Shaping a helical minibinder against a mosquito papain-family protein

A tryptophan sits on a loop at this binding site, offering a broad, flat ring for a binder's side chains to lean on. It belongs to a peptidase C1A papain C-terminal domain-containing protein from Culicidae, the mosquitoes, and the target sequence may cover just one domain of that protein. The binder is a 65-residue miniprotein that presents two helices to it.

Target: LFQAGTCRFNPDLAICNISDWGILPKKEDALAFAVWKIGPVAVSLNAEPKSFQLYQSGIYDSADCDSSKLNHAVLVVGYTPTYWIIKNWWGTWGENGYMRIVRGKNMCGIANYAAYCTIK

Starting binder: MSEEQSEELQKEMAELVKEALKKLERRIRSGKVKGDSREAREAYEELLLEAIKQFNERIDAALAQ

Structure prediction before any mutation:
Amino acid sequence: LFQAGTCRFNPDLAICNISDWGILPKKEDALAFAVWKIGPVAVSLNAEPKSFQLYQSGIYDSADCDSSKLNHAVLVVGYTPTYWIIKNWWGTWGENGYMRIVRGKNMCGIANYAAYCTIK
Amino acid sequence: MSEEQSEELQKEMAELVKEALKKLERRIRSGKVKGDSREAREAYEELLLEAIKQFNERIDAALAQ
């Protein structure tokens, strides 16, 4: 399910021994597993649509967001079965700097380029 | 952006994530943060946000080419 390994934020594994890095499979279930196992995960996505930039609240679900474009990186800090919780850098944009973005549609390409590291 | 540029940028993101993990490791070893704690997760999130801010500048530069 993963390319070469995953960085683990588990105290029983002590500190992540950083020997490898990788890109997760382009699947939202792999991203959810990584967020659950590791903690916050850095992802790249498309933030160019006006609907993304003008987002105020709610679950973002827009046909305007082309999943093949990469132009912005954010942090996935949580999820539910139906949405991701991302943290952005645009001040109080969205829900006090966060966005809930629909899960299940690879919205904005959220699962395409998630970066991680591994523990051996 | 080309697929090759995207893969190279992802390597840079992974390096910035590694640096954030090293910073967290140092705080835990020094006793400033407990390794198995909400504090450790919050500290990691802060360090990752700093790394990602730097990475977004690299994305912007790559897209300007």

Nothing here is measured: the structures are predictions, and each effect comes from comparing one computed interface with another.

The binder's first helix runs past the target's Y113, W21 and I18. Its second crosses the target strand holding N71 to L75 and reaches that tryptophan, W89. Each variant is built on the working design, the best one so far, and compared with it. Mutations are always in the binder.

The first variant is S6->Q + N56->Q. S6, on the first helix, rests against the target's Y113. N56, on the second, lies among the target's H72, A73 and W89, hydrogen bonding to H72 and the backbone of A73. The modelled interface improves greatly, and this becomes the working design. Q6 adds a hydrogen bond to the target's Y113 and reaches L70, while Q56 keeps the old hydrogen bonds and adds one to the target backbone at N71. Glutamine's extra length probably brings more polar partners within range, though the credit belongs to the pair.

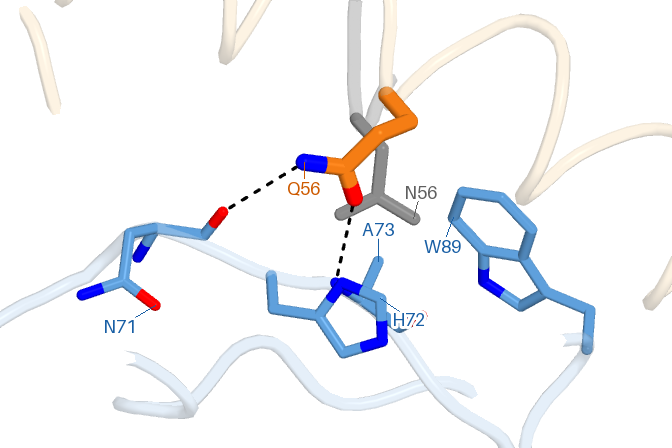
N56->Q beside the target's N71, H72, A73 and W89, with the old side chain gray, the new one orange and target residues blue. Dashes in these pictures mark polar contacts in a single prediction; the text follows the consensus of the predictions, so the two can differ.

Next comes Q10->L + V17->I + Y44->H + I59->V. On the first helix, Q10 touches the target's W21 and Y113, and V17 its A115 and Y116. On the second, Y44 meets the target's P40, and I59 its L70, N71 and H72. The modelled interface deteriorates sharply. L10 trades W21 for I23, I17 trades Y116 for A42 and C117, and H44 stays on P40. The shorter V59 retains only N71, and the binder's Q56 loses its hydrogen bond to the target's H72. A loosened end of the second helix may be responsible, but no mutation is isolated.

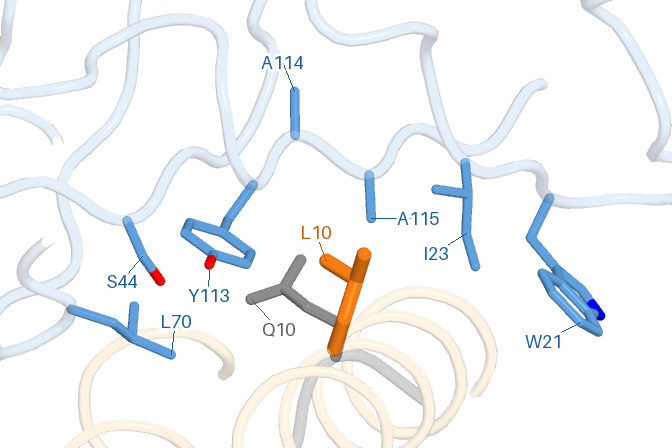
Q10->L among the target's W21, I23, Y113 and A114.

I52->A shortens a side chain in the middle of the second helix that touches the target's A42, A73, V74, L75 and W89. The result is a large deterioration of the modelled interface. Alanine reaches only A73, and the binder's V17 also comes away from the target's A115. In this particular design, the isoleucine seems to help seat both helices.

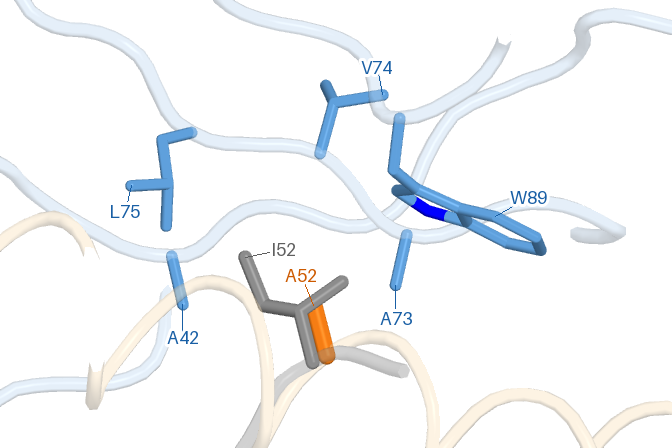
I52->A facing the target's A42, A73, V74, L75 and W89.

K11->R + M13->F alters the first helix, where K11 has no lasting contact and M13 lies against the target's A42 and A115. Here the modelled interface deteriorates badly. R11 finds no partner. F13 keeps methionine's contacts and adds the target's V43, and the binder's L21 gains the target's I18, but V17 loses the target's Y116 and I59 its L70. A rigid ring may be wedging the binder away where a flexible chain fits.

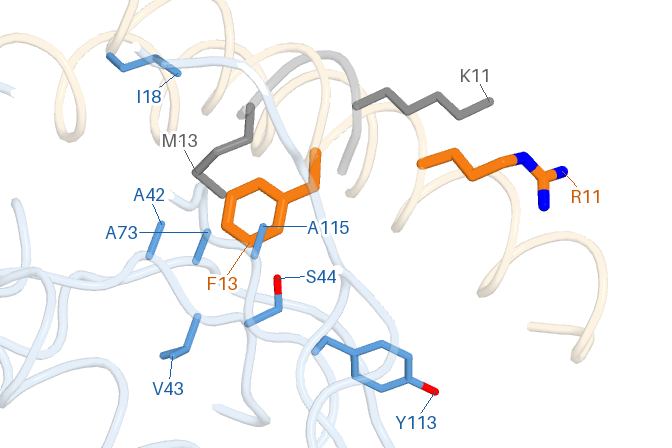
M13->F and K11->R, with the target's A42, V43 and A115 nearby.

I59->T puts a small polar residue in place of the isoleucine that covers the target's L70, N71 and H72. The modelled interface deteriorates so far that the binder can no longer be placed reliably. There are no trustworthy new contacts to read, but together with the earlier valine this suggests that position 59 needs a full-sized hydrophobic side chain.

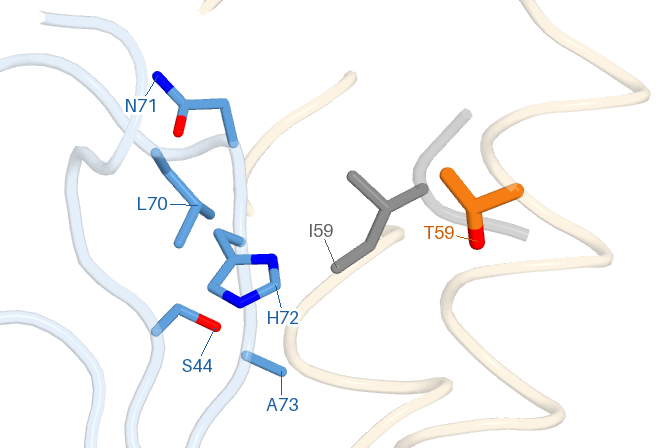
I59->T near the target's L70, N71, H72 and A73.

In A14->E + K18->E + Y44->F + F55->G, most of the old residues only graze the target: A14 at its A115, K18 at I18 and C117, and F55 at S44 and A73. Y44 rests on the target's P40. The modelled interface deteriorates severely, leaving the binder's position uncertain. Acidic groups beside a hydrophobic patch could be costly, as could a helix-weakening glycine, but these effects cannot be separated.

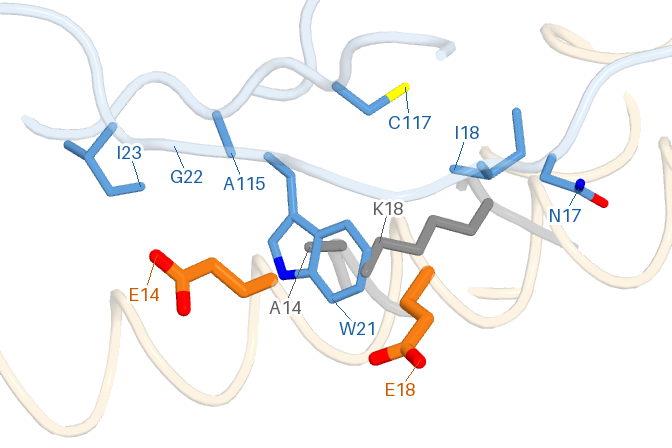
K18->E and A14->E near the target's I18, W21, A115 and C117.

R41->D reverses the charge of a second-helix residue that leans on the target's P40. A steep deterioration of the modelled interface follows, and the binder docks differently. D41 now forms a salt bridge with the target's K26 and a hydrogen bond to Y113, in another part of the site. These attractive bonds apparently fail to make up for the arrangement they replace.

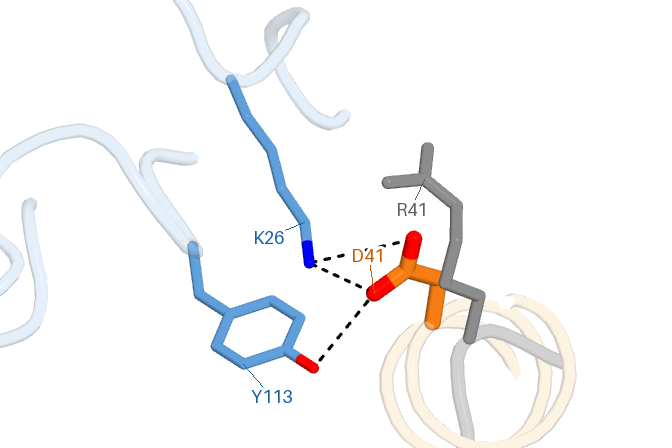
R41->D with the target's K26 and Y113, the old binder superposed on the new pose.

L16->Y changes a first-helix residue that makes no consistent contact with the target. The modelled interface improves, and the tyrosine joins the working design. Y16 has no regular target partner either, while the binder's V17 loses the target's A115 and I52 loses its A42. The contacts do not explain the gain, though a subtle change in how the helices sit is possible.

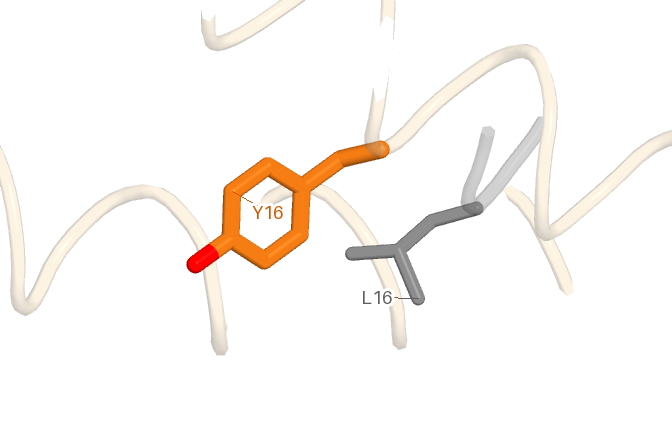
L16->Y, with no target residue near enough to be drawn.

I52->A now returns on this background, where the isoleucine touches the target's A73, V74, L75 and W89. The modelled interface is essentially unchanged, and the working design keeps I52. Alanine again reaches only A73, but the binder's L49 picks up the target's K87, and E3 forms a salt bridge with its K26. The contacts with the target's A42 and A115 that this mutation removed before are already gone, so there may be less to lose. A mutation's cost can depend on the rest of the sequence.

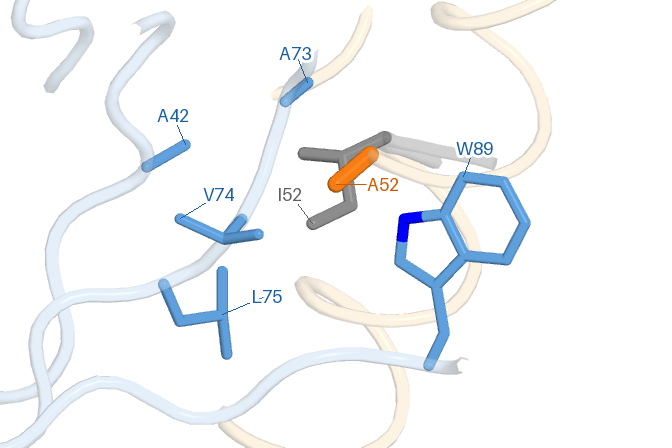
I52->A in the Y16 design, opposite the target's A73, V74, L75 and W89.

R27->E + I52->A combines the same shortening, over the same target residues, with a charge reversal at a first-helix position that has no stable target contact. The modelled interface holds about level, and neither mutation is kept. E27 stays clear of the target and A52 touches its A73. The binder's L49 gains the target's K87 and N88, perhaps compensating for the missing bulk.

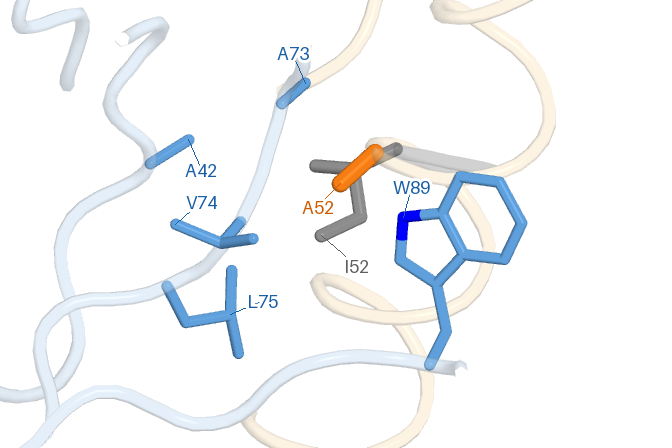
I52->A, from the variant with R27->E, beside the target's A73, V74 and L75.

Q6->F replaces the glutamine that lies against the target's L70 and Y113 and hydrogen bonds to the latter. The modelled interface deteriorates. Phenylalanine touches both residues but cannot make the hydrogen bond, which suggests that the polar tip matters here as well as the surface covered.

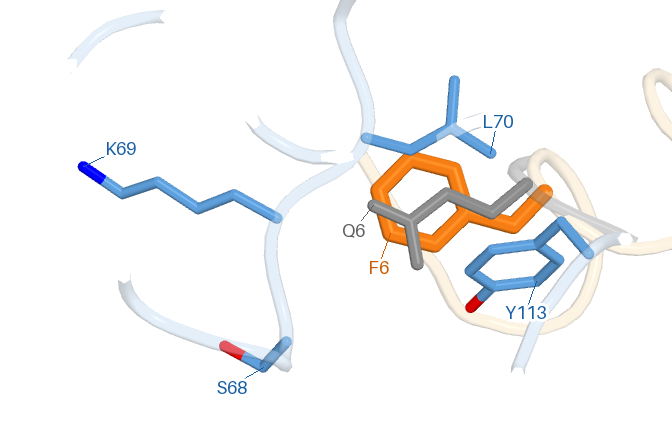
Q6->F beside the target's L70 and Y113.

The next variant is G35->R + Y44->K + I52->A + F55->H. G35, in the loop between the helices, brushes the target's P11. Y44 now rests on the target's F9, I52 on its A73, V74, L75 and W89, and F55 on A73. With these mutations the modelled interface improves, and all four enter the working design. K44 hydrogen bonds to the target backbone at I38, A52 touches A73 and V74, and the binder's L49 again gains the target's K87 and N88. R35 and H55 have no persistent partners, while the binder's Q10 and L24 let go of the target's I23 and F9, respectively. The lysine's hydrogen bond is a plausible contributor, but the gain belongs to the group.

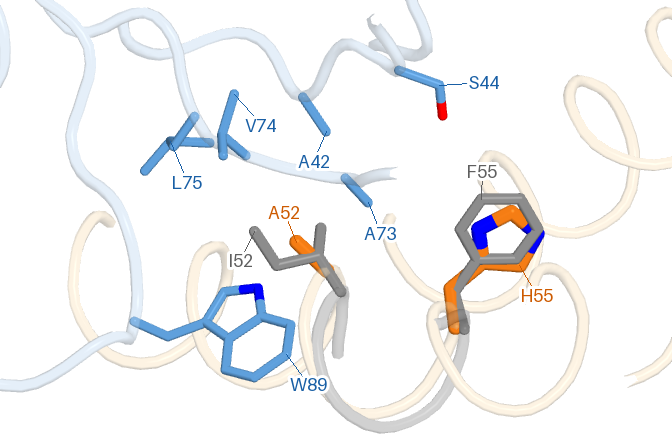
I52->A and F55->H near the target's S44, A73, V74 and L75.

R41->L + L49->F + K53->E + L63->M works along the second helix. R41 is now free of the target, L49 nestles among the target's L75, K87, N88 and W89, K53 lies on W89, and L63 meets N71. The modelled interface deteriorates markedly. Each replacement keeps the same partners, or lack of them, although the binder's A52 loses the target's V74, so the contacts explain little. Phenylalanine may crowd its spot, and glutamate may suit the electron-rich tryptophan ring less well than lysine does.

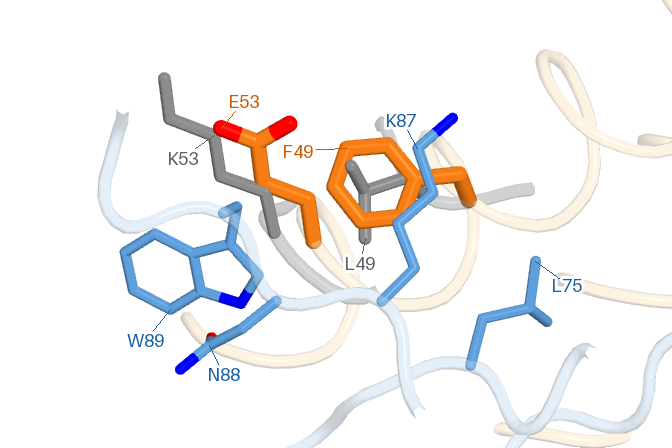
L49->F and K53->E against the target's L75, K87, N88 and W89.

In E7->P + E15->R + L24->V + K53->R, E7 skims the target's W21, E15 and L24 make no regular contact, and K53 lies on the target's W89. The modelled interface suffers a large deterioration. R53 stays on W89, and the other replacements have no lasting partners. Proline could be distorting the first helix, since it cannot donate a backbone hydrogen bond, but its effect is not isolated.

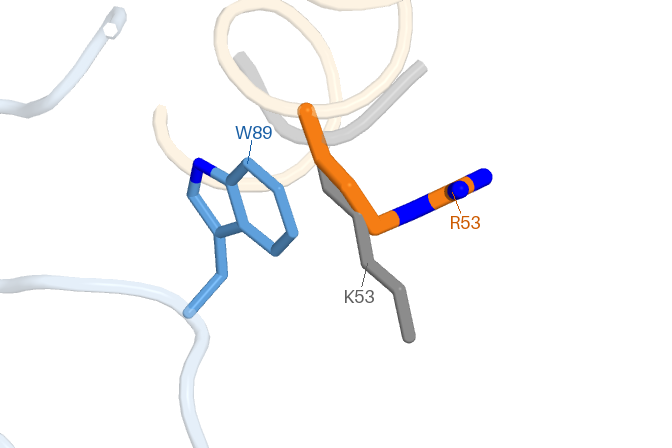
K53->R beside the target's W89.

Q56->S shortens the glutamine that touches the target's W89 and hydrogen bonds to its H72 and the backbone of N71 and A73. The modelled interface deteriorates strongly. Serine keeps W89 and the bond to A73 but loses the other bonds, and the binder's Q6 slips off the target's L70. New contacts from the binder's H55 to the target's S44 and A73 do not rescue it. Serine is probably too short to bridge these polar groups.

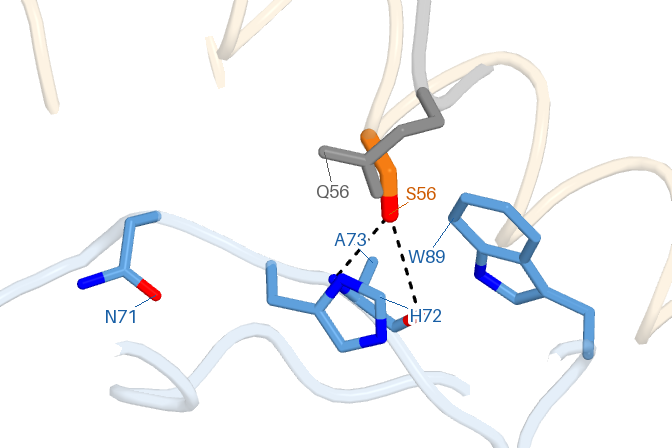
Q56->S among the target's N71, H72, A73 and W89.

Q6->M + L63->F changes both ends of the binder. Q6 touches the target's L70 and Y113, hydrogen bonding to Y113 and now also the backbone of S68, while L63 meets the target's N71. The modelled interface deteriorates by a wide margin. M6 preserves the packing without the hydrogen bonds, and F63 adds the target's L70. This echoes the earlier loss at position 6, although the ring at 63 may share the blame.

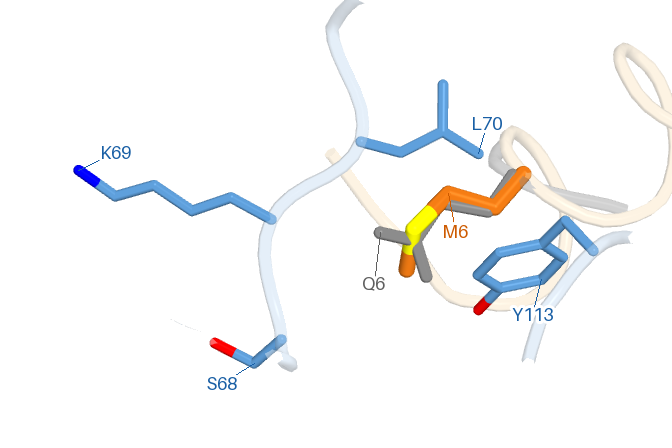
Q6->M near the target's S68, L70 and Y113.

E45->D trims a carbon from a second-helix glutamate that lies along the target's P40 and V77 and forms a salt bridge with K87. The modelled interface deteriorates. Aspartate carries the same charge, yet only grazes those residues and the target's L75, and the salt bridge is gone. The charge seems to need glutamate's reach.

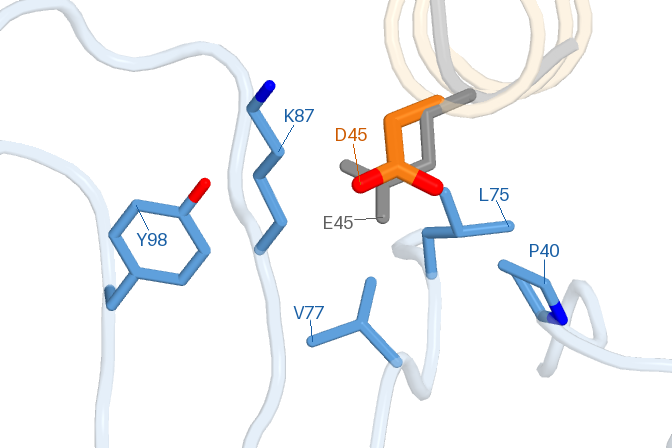
E45->D near the target's P40, L75, V77 and K87.

The best design overall carries S6->Q + L16->Y + G35->R + Y44->K + I52->A + F55->H + N56->Q. Its modelled interface is greatly improved over the start and is predicted with confidence.

Final binder: MSEEQQEELQKEMAEYVKEALKKLERRIRSGKVKRDSREAREAKEELLLEAAKQHQERIDAALAQ

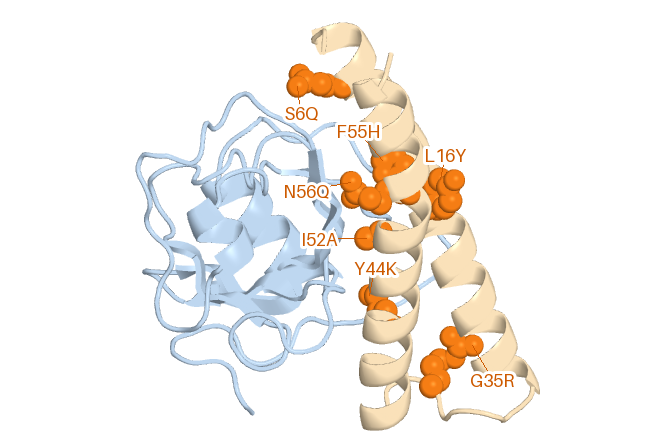
The final complex, with the target pale blue, the binder pale orange and side chains that differ from the start as orange spheres.

Against this target, the predictions favor long polar side chains at a few anchoring positions. Glutamine at binder position 56 bonds to the target's H72 and neighbouring backbone, glutamine at 6 to its Y113 and S68, and glutamate at 45 to its K87. Lysine at 44 adds a bond to the target backbone at I38, though it is only tested alongside other mutations.

Around these anchors, the models favor moderately sized hydrophobic residues: isoleucine at 59 over the target's L70 to A73, methionine at 13 on its A42 and A115, and leucine at 49 beside its L75 and W89, with lysine at 53 also leaning on that tryptophan. Tyrosine at 16 helps without touching the target, and alanine at 52 is tolerated only in designs that have it. The predictions argue against shortening 45, 56 or 59, making 6 nonpolar or putting aspartate at 41. More tentatively, they also discourage aromatic rings at 13, 49 and 63, and proline or glycine within the helices.